Designing a nanobody against a PEP-CTERM domain protein

The target is a PEP-CTERM protein-sorting domain-containing protein from Rhodocyclales, possibly a single domain of it: MNTDAKPQRFLLPMLAGLGLMVTSLSASAANDYFLKFDGIDGSSTVKGHEKAIEFDSFNWGISITRPQGGSGAGKPVFSDFFWTQDPVDASVGGLTSALWNSQSIATAIVDFTTQVGGGASQTYFRLSFENVFITSLDYSASNGSFVNLAGAFAYDKVTLDYWSQDKSGKFVKTSTASYDLAKGEGSVPAVAALFAQGLAGPQIAVVPEPESYAMFLAGLGLLGAVARRRGGVNAV

The starting nanobody, numbered sequentially rather than by an antibody scheme, is: QVQLVESGGGLVQAEGSLRLSCLVSGDVFDVVFMGWYRQAPGKQREFVARIFRGGKTDYADSVRGRFTISKDNSKKTLYLQMGSLQPEDTAVYYCRLVARGQYWGQGTQVTVSS

Modelled complex:
């Protein structure tokens, strides 16, 4: 399978150097995770996430605490949101001030993004926290590296949003769930389920394409086709 | 595990006083604040008062000047002194701890009769 009609059109761009430039851009693409605190600017220059914090890792979850022996109802426990960034960025002053003063921050938005087909970065999963309080900021460095940060915050409410790519290639919101800890309002099971969906990654539509794309379209977001071919089982 | 147990609720006449207590048990790290919230019948739970680890306090407008939040770290206990109580203060009162983790008590009923 090779449509060597790979078009002379691509070869016609006598800008072979531009082809390298495009490859370079893709290789150095933006951080997949962004965190924006209301009123506190980070250093990101990524389109659609300007002045966000580009972060490297996070930890967040919900657990159930139950008495031994089954008496009493289980209690859900929402963790603080923990993140790491290497290196620190312009947000250091604002974050430190918020911690020192026990400042309430109106919102913190955590975006999980993907890049599709040379397009701009697309948010497919978002955590939105309301009434945020910084709970810890730990700075560290080793000789030969930049200063890094491990931070954490508490909140009154969390809302999860998920977007899926439709047949036209556009990302549309398909699910939302929230829980307000301060009001005791919302659905813990819905939040937990949607968080699991977000961690599974973006859902990419199967795009109707020439036959050459059909084998790829065994569904990046659908799981099925590529894995099926490994096992000789196929269809899904 | 961390548990919060409220006490001190009950029935009181208007203009009366009550003192609520919240005992914290278990290991707690990195406390940001402790606070009181309340939920009247048919209404959303709402903020009442909180005290930050440095001692700074914050109050809802509806209780400012009538309620006083305090804590005793040696007893691991949060207090809410409620004065000049009105029928509108009738609610279940909940203790909250915001720290590494976020915790709630089971609530204590306060009823203010006219």
């Amino acid at each position: 399978m090779n449509t060597d009609a790979k078009p002379q059109r691509f070869l016609l761009p006598m800008l072979a150097g531009l082809g390298l430039m495009v490859t370079s851009l893709s290789a150095s693409a933006a951080n997949d995770y962004f965190l924006k605190f209301d009123g506190i600017d980070g250093s990101s220059t990524v389109k659609g996430h300007e002045k966000a914090i580009e972060f490297d890792s996070f930890n967040w979850g919900i657990s159930i605490t139950r008495p031994q022996g089954g008496s009493g109802a289980g209690k859900p426990v929402f963790s603080d949101f923990f993140w790491t960034q290497d290196p620190v960025d312009a947000s250091v002053g604002g974050l430190t001030s918020a911690l020192w003063n026990s400042q309430s921050i109106a919102t913190a938005i955590v975006d999980f993004t993907t890049q599709v087909g040379g397009g701009a970065s697309q948010t497919y999963f978002r955590l939105s926290f309301e009434n945020v309080f910084i709970t810890s900021l730990d700075y560290s460095a080793s000789n030969g590296s930049f200063v890094n940060l491990a931070g954490a915050f508490a909140y009154d409410k969390v809302t999860l949003d998920y977007w899926s790519q439709d047949k036209s290639g556009k990302f549309v919101k398909t699910s939302t769930a929230s829980y307000d800890l301060a009001k005791g309002e919302g659905s813990v099971p819905a939040v937990a389920a949607l968080f699991a969906q977000g961690l599974a990654g973006p859902q990419i539509a199967v795009v109707p394409e020439p036959e050459s794309y059909a084998m790829f379209l065994a569904g990046l977001g659908l799981l099925g086709a590529v894995a099926r071919r490994r096992g000789g089982v196929n269809a899904v | 595990q961390v548990q919060l147990v409220e006490s001190g609720g009950g029935l009181v006449q208007a203009e009366g006083s009550l003192r609520l207590s919240c005992l914290v048990s278990g290991d707690v790290f990195d406390v940001v604040f402790m606070g009181w919230y309340r939920q009247a019948p048919g209404k959303q739970r709402e903020f009442v008062a909180r005290i930050f680890r440095g001692g700074k306090t914050d109050y809802a407008d509806s209780v400012r000047g009538r309620f006083t939040i305090s804590k005793d770290n040696s007893k691991k206990t949060l207090y809410l002194q409620m004065g000049s109580l009105q029928p509108e203060d009738t609610a279940v009162y909940y203790c909250r701890l915001v720290a590494r983790g976020q915790y709630w008590g089971q609530g204590t009923q306060v009823t203010v009769s006219s």

All structures and outcomes here come from model predictions, and none from experiment.

The mutation Q102M, in the binder's CDR3, is predicted to impair recognition of the target. True? True, predicted recognition is impaired. The binder's Gln102 rests against target Ala154, but with methionine there the model cannot place the binder reliably. Methionine has a similar reach without the amide, so polarity may matter here. The starting design remains the parent sequence, the best so far and the basis for the next trial.

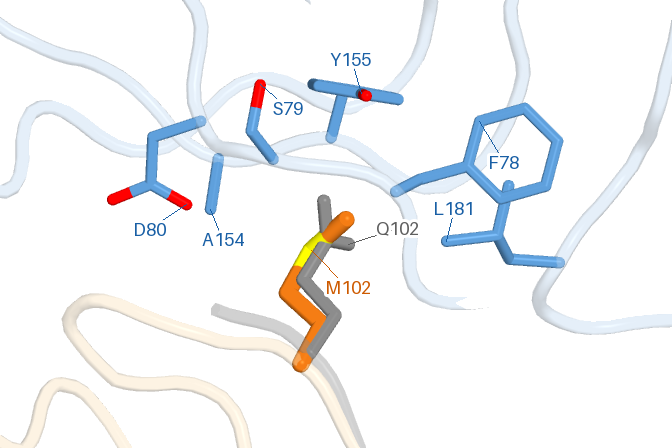
Q102M, laid onto the parent's pose near target Phe78, Asp80 and Ala154, with the old side chain gray, the new one orange and target residues blue. Only one of the repeated predictions is pictured each time, with dashes for its possible hydrogen bonds; some don't hold up in repeat predictions, and the text doesn't count them.

In deciding which designs to keep, should we expect a variant with F52I in CDR2 and G101D and Q102N in CDR3 to bind worse than the parent sequence? Yes, it is predicted to bind worse. In the parent, Phe52 lies against target Ser102 and Phe133, Gly101 grazes target Asp80, and Gln102 meets target Ala154. The variant has no dependable pose. Losing an aromatic ring, putting an acid near Asp80 and shortening the amide side chain could each hurt, and this trial cannot separate them.

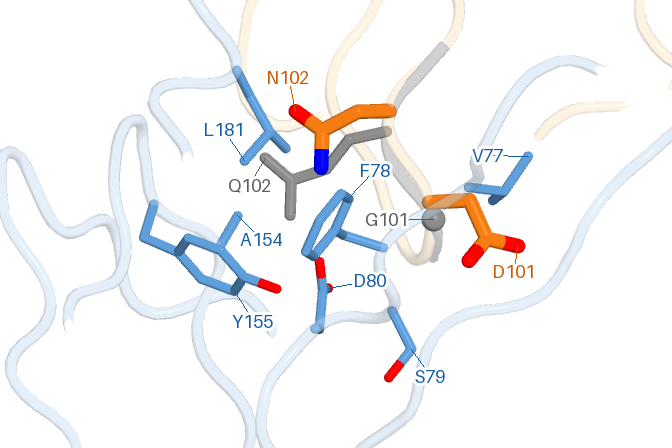
Q102N and G101D, with target Val77, Phe78, Asp80 and Ala154.

For the Q102E variant, in which direction does predicted binding move? Downward: it deteriorates. The model again finds no convincing complex to replace the one in which Gln102 touches target Ala154. Glutamate keeps almost the same shape as glutamine, but it is negative and cannot donate a side-chain hydrogen bond. That is probably a poor match for a site near target Asp80.

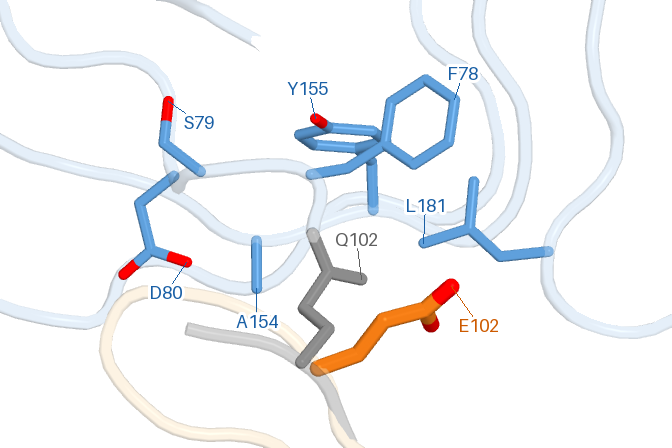
Q102E, laid onto the parent's pose beside target Phe78, Asp80 and Ala154.

Does V32F, in CDR1, enhance predicted binding to the target? Yes, and by a large margin. Val32 contacts target Phe133 and Thr135, and Phe32 keeps both while also reaching target Ser102 and Ile134. The broad ring seems to cover this largely hydrophobic stretch of strand better than valine can.

Elsewhere on the binder, Arg50 now leans on target Phe133, and Gln1 and Arg53 hydrogen-bond to the backbones of target Arg66 and Thr135, respectively, although Gln102 loses touch with target Ala154. The V32F variant becomes the parent sequence.

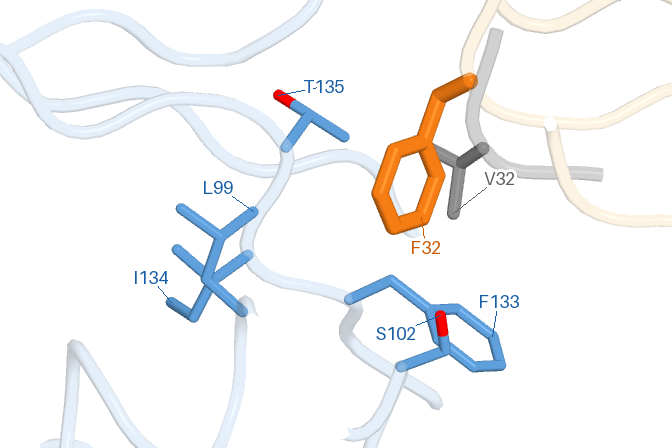
V32F, with target Ser102, Phe133, Ile134 and Thr135.

Combining F52L in CDR2 with R96K and R100Y in CDR3 would impair predicted recognition. True? True, and severely. The parent's Phe52 covers target Ser102 and Phe133. Its Arg96 forms a salt bridge with target Asp156 and a hydrogen bond to the backbone of Tyr155, while its Arg100 pairs backbone to backbone with target Asp80 and lies against Phe82. The variant cannot be docked with confidence. Lysine keeps the charge of arginine but not its branched hydrogen-bonding head, which may matter, though any of these mutations could be responsible.

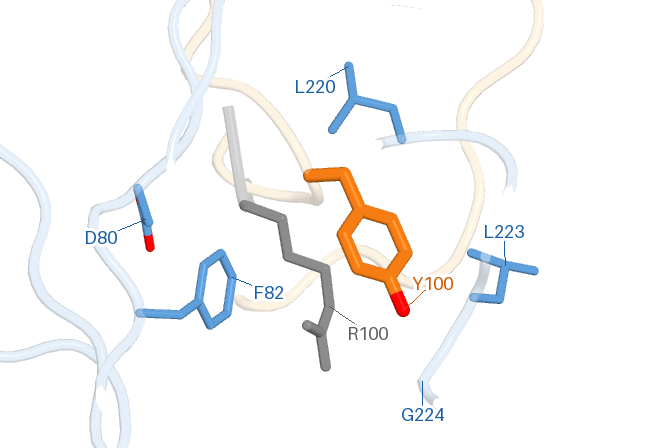
R100Y, with target Asp80, Phe82 and Leu223.

Should we expect the CDR3 variant G101Y to bind worse than the parent sequence? Yes, it is predicted to be far worse. Gly101 only brushes the target segment from Val77 to Asp80, and with tyrosine no trustworthy pose emerges. The long phenolic side chain may be hard to accommodate so close to that segment, but the contacts do not establish the cause.

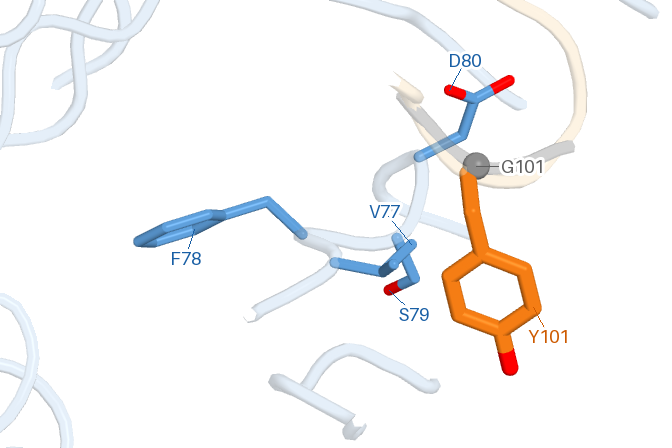
G101Y, laid onto the parent's pose along target Val77, Phe78, Ser79 and Asp80.

What is the direction of any predicted change in binding for R96F, at the base of CDR3? Steeply downward. Phenylalanine can supply neither the salt bridge that Arg96 makes with target Asp156 nor its hydrogen bond to the Tyr155 backbone, and the model no longer settles on a complex. Because this mutation stands alone, it is good evidence that the arginine is a polar anchor.

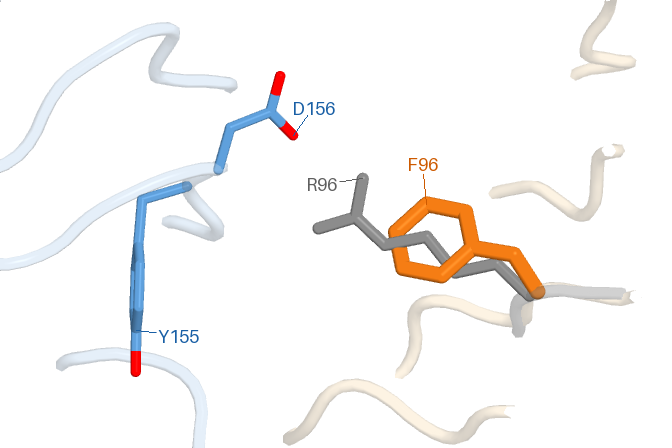
R96F, laid onto the parent's pose next to target Tyr155 and Asp156.

Is Q102W expected to enhance binding? No, it greatly reduces predicted binding. In the current parent, Gln102 shares a backbone hydrogen bond with target Phe78 and rests on Leu181. With tryptophan, the binder's placement becomes uncertain. The double ring is plausibly too bulky to fit while the two backbones stay paired.

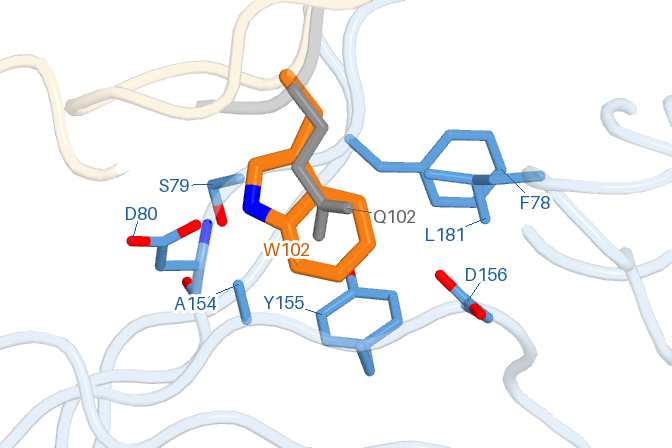
Q102W, laid onto the parent's pose among target Phe78, Ala154, Tyr155 and Leu181.

Q102H would impair predicted recognition of the target. True? Not true; recognition is predicted to improve. His102 retains the glutamine's backbone bond to target Phe78 and its contact with Leu181. It adds packing against target Phe78 and Ala154 and a hydrogen bond to Asp80, while the binder's Gln1 gives up its bond to target Arg66.

Histidine seems to suit a site with both nonpolar and acidic neighbors. It can donate a hydrogen bond, unlike methionine or glutamate, and it offers a flat ring much smaller than tryptophan's. Q102H joins V32F in the parent sequence.

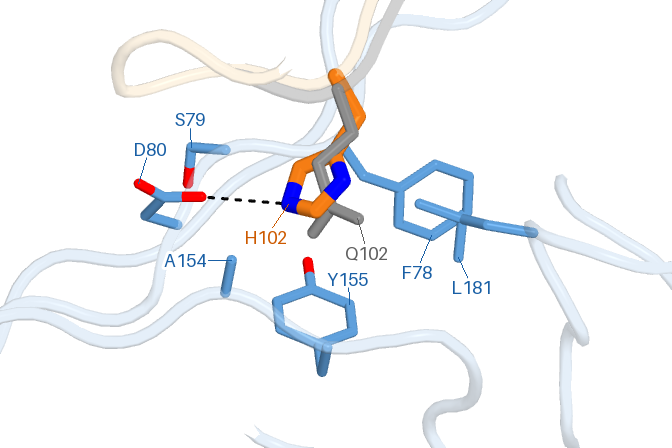
Q102H, with target Phe78, Asp80, Ala154 and Leu181.

Would the H102V variant be expected to bind worse than this parent? Yes, predicted binding is much worse. His102 engages target Phe78, Asp80, Ala154 and Leu181, whereas the valine variant yields no credible arrangement. Short, branched and nonpolar, valine has no side-chain group to bond with Asp80 and probably cannot span the same surface.

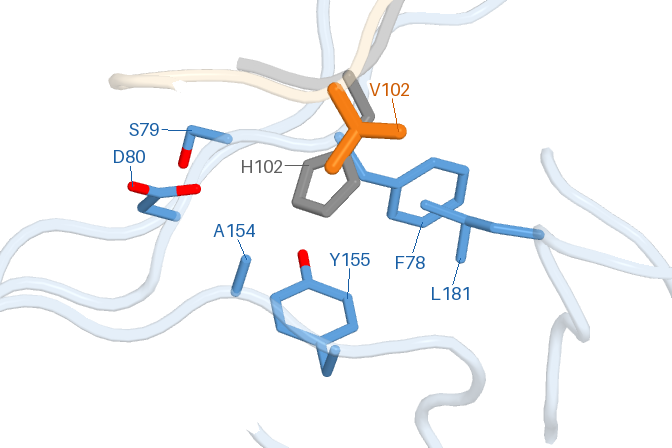
H102V, with target Phe78, Asp80, Ala154 and Leu181.

With F29S and F33Y in CDR1 and R100G in CDR3, which way does predicted binding go? Upward: it improves. Binder position 29 has no lasting contact with the target as either phenylalanine or serine, and Tyr33 sits on target Phe133 just as Phe33 does. Gly100 loses the arginine's contact with target Phe82, but keeps the backbone pairing with Asp80 and gains a further hydrogen bond to it from the main chain. The binder's Gln1 also regains its bond to the target Arg66 backbone.

Glycine's flexibility may help the loop settle against Asp80, but no mutation here is tested alone, so none can take the credit. All three pass into the parent sequence.

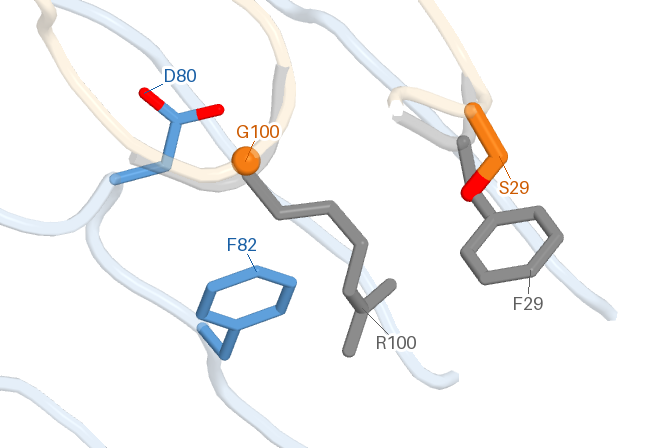
R100G and F29S, with target Asp80 and Phe82.

Does Y103F, in CDR3, enhance predicted binding? No, predicted binding is essentially unaltered. Both Tyr103 and Phe103 lie against target Val77, which suggests that the ring makes the contact and the hydroxyl adds little. The parent sequence keeps its tyrosine.

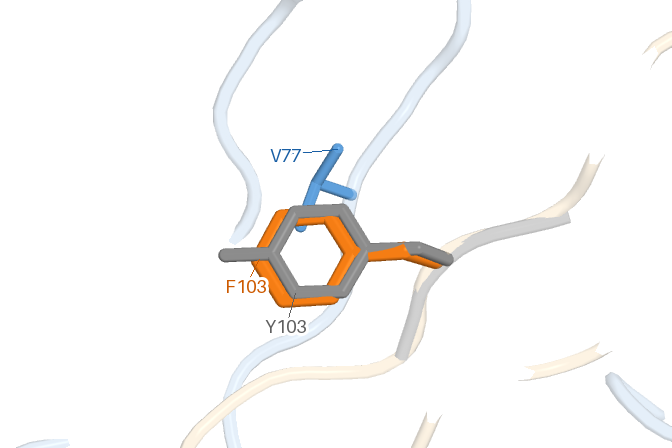
Y103F, with target Val77.

F32W, in CDR1, would impair predicted recognition. True? True, the modelled recognition is impaired. Phe32 in this parent covers target Phe133, Ile134 and Thr135. Trp32 keeps Phe133 and Thr135 but trades Ile134 for target Ser102. The binder also loses the packing of Tyr33 on target Phe133 and the bond from Arg53 to the target Thr135 backbone. The larger ring appears to unsettle its neighbors, so the best size here seems to lie between valine and tryptophan.

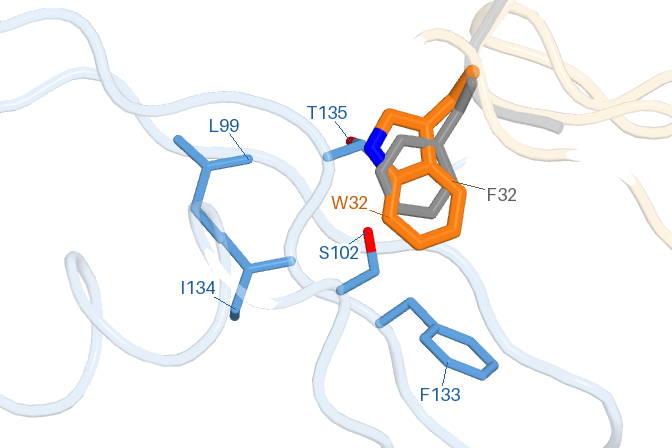
F32W, with target Ser102, Phe133, Ile134 and Thr135.

Should the CDR3 variant G101H be expected to bind worse than the parent sequence? No, it is predicted to bind about the same. Where Gly101 skims target residues Val77 to Asp80, His101 packs against Val77 and Ser79, so added contact does not always bring a gain. The position evidently can hold a side chain. Histidine may be tolerated because it is smaller and more polar than tyrosine, although the two are tested in different parents. Gly101 stays.

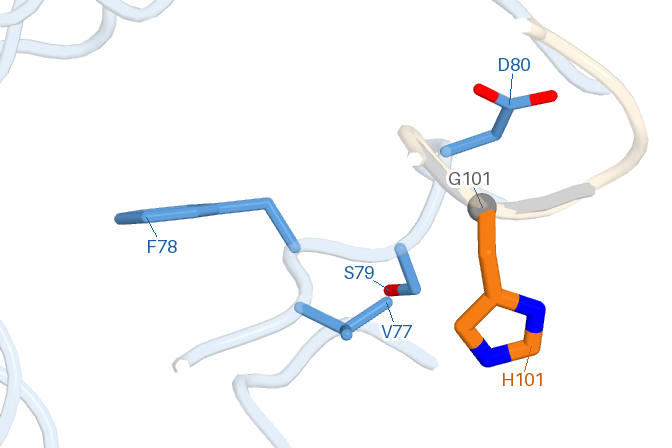
G101H, with target Val77, Phe78, Ser79 and Asp80.

For V98K, in CDR3, what is the direction of any predicted change in binding? Sharply downward. Val98 makes only glancing contact with target Asp80 and Ala154, yet with lysine the model cannot position the binder with any certainty. Such light contacts do not explain the result. A long charged chain may crowd the interface or disturb the loop, even with an aspartate nearby. The parent sequence keeps Val98.

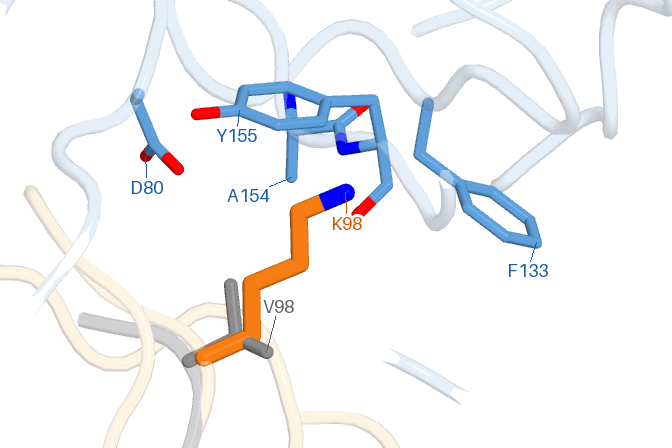
V98K, laid onto the parent's pose near target Asp80, Phe133, Ala154 and Tyr155.

The best design overall carries F29S, V32F, F33Y, R100G and Q102H. It has a confidently modelled interface and is predicted to bind far better than the starting nanobody. Its sequence is: QVQLVESGGGLVQAEGSLRLSCLVSGDVSDVFYMGWYRQAPGKQREFVARIFRGGKTDYADSVRGRFTISKDNSKKTLYLQMGSLQPEDTAVYYCRLVAGGHYWGQGTQVTVSS

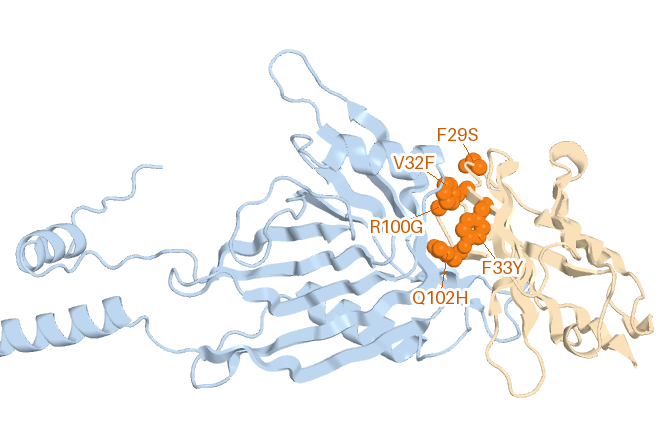
The whole final complex, with the target pale blue, the binder pale orange and the side chains that differ from the start as orange spheres.

The predictions favor a binder that covers target Phe133 to Thr135 with aromatic rings. Phenylalanine does better at binder position 32 than valine or tryptophan, and Tyr33, Arg50 and Phe52 join it around target Phe133. In CDR3 they favor Arg96 facing target Asp156, backbone pairing from positions 100 and 102 to target Asp80 and Phe78, and a compact, hydrogen-bonding histidine at 102. Either tyrosine or phenylalanine serves at 103, and either glycine or histidine at 101. The framework residues Tyr37, Gln44, Arg45 and Trp104 contact the target loop from Leu181 to Glu185, though no trial tests them.

The predictions disfavor phenylalanine at binder position 96, lysine at 98, tyrosine at 101, and nonpolar, acidic or oversized side chains at 102. Replacements for Phe52 appear only in combinations that fare worse, so keeping that ring is the cautious choice.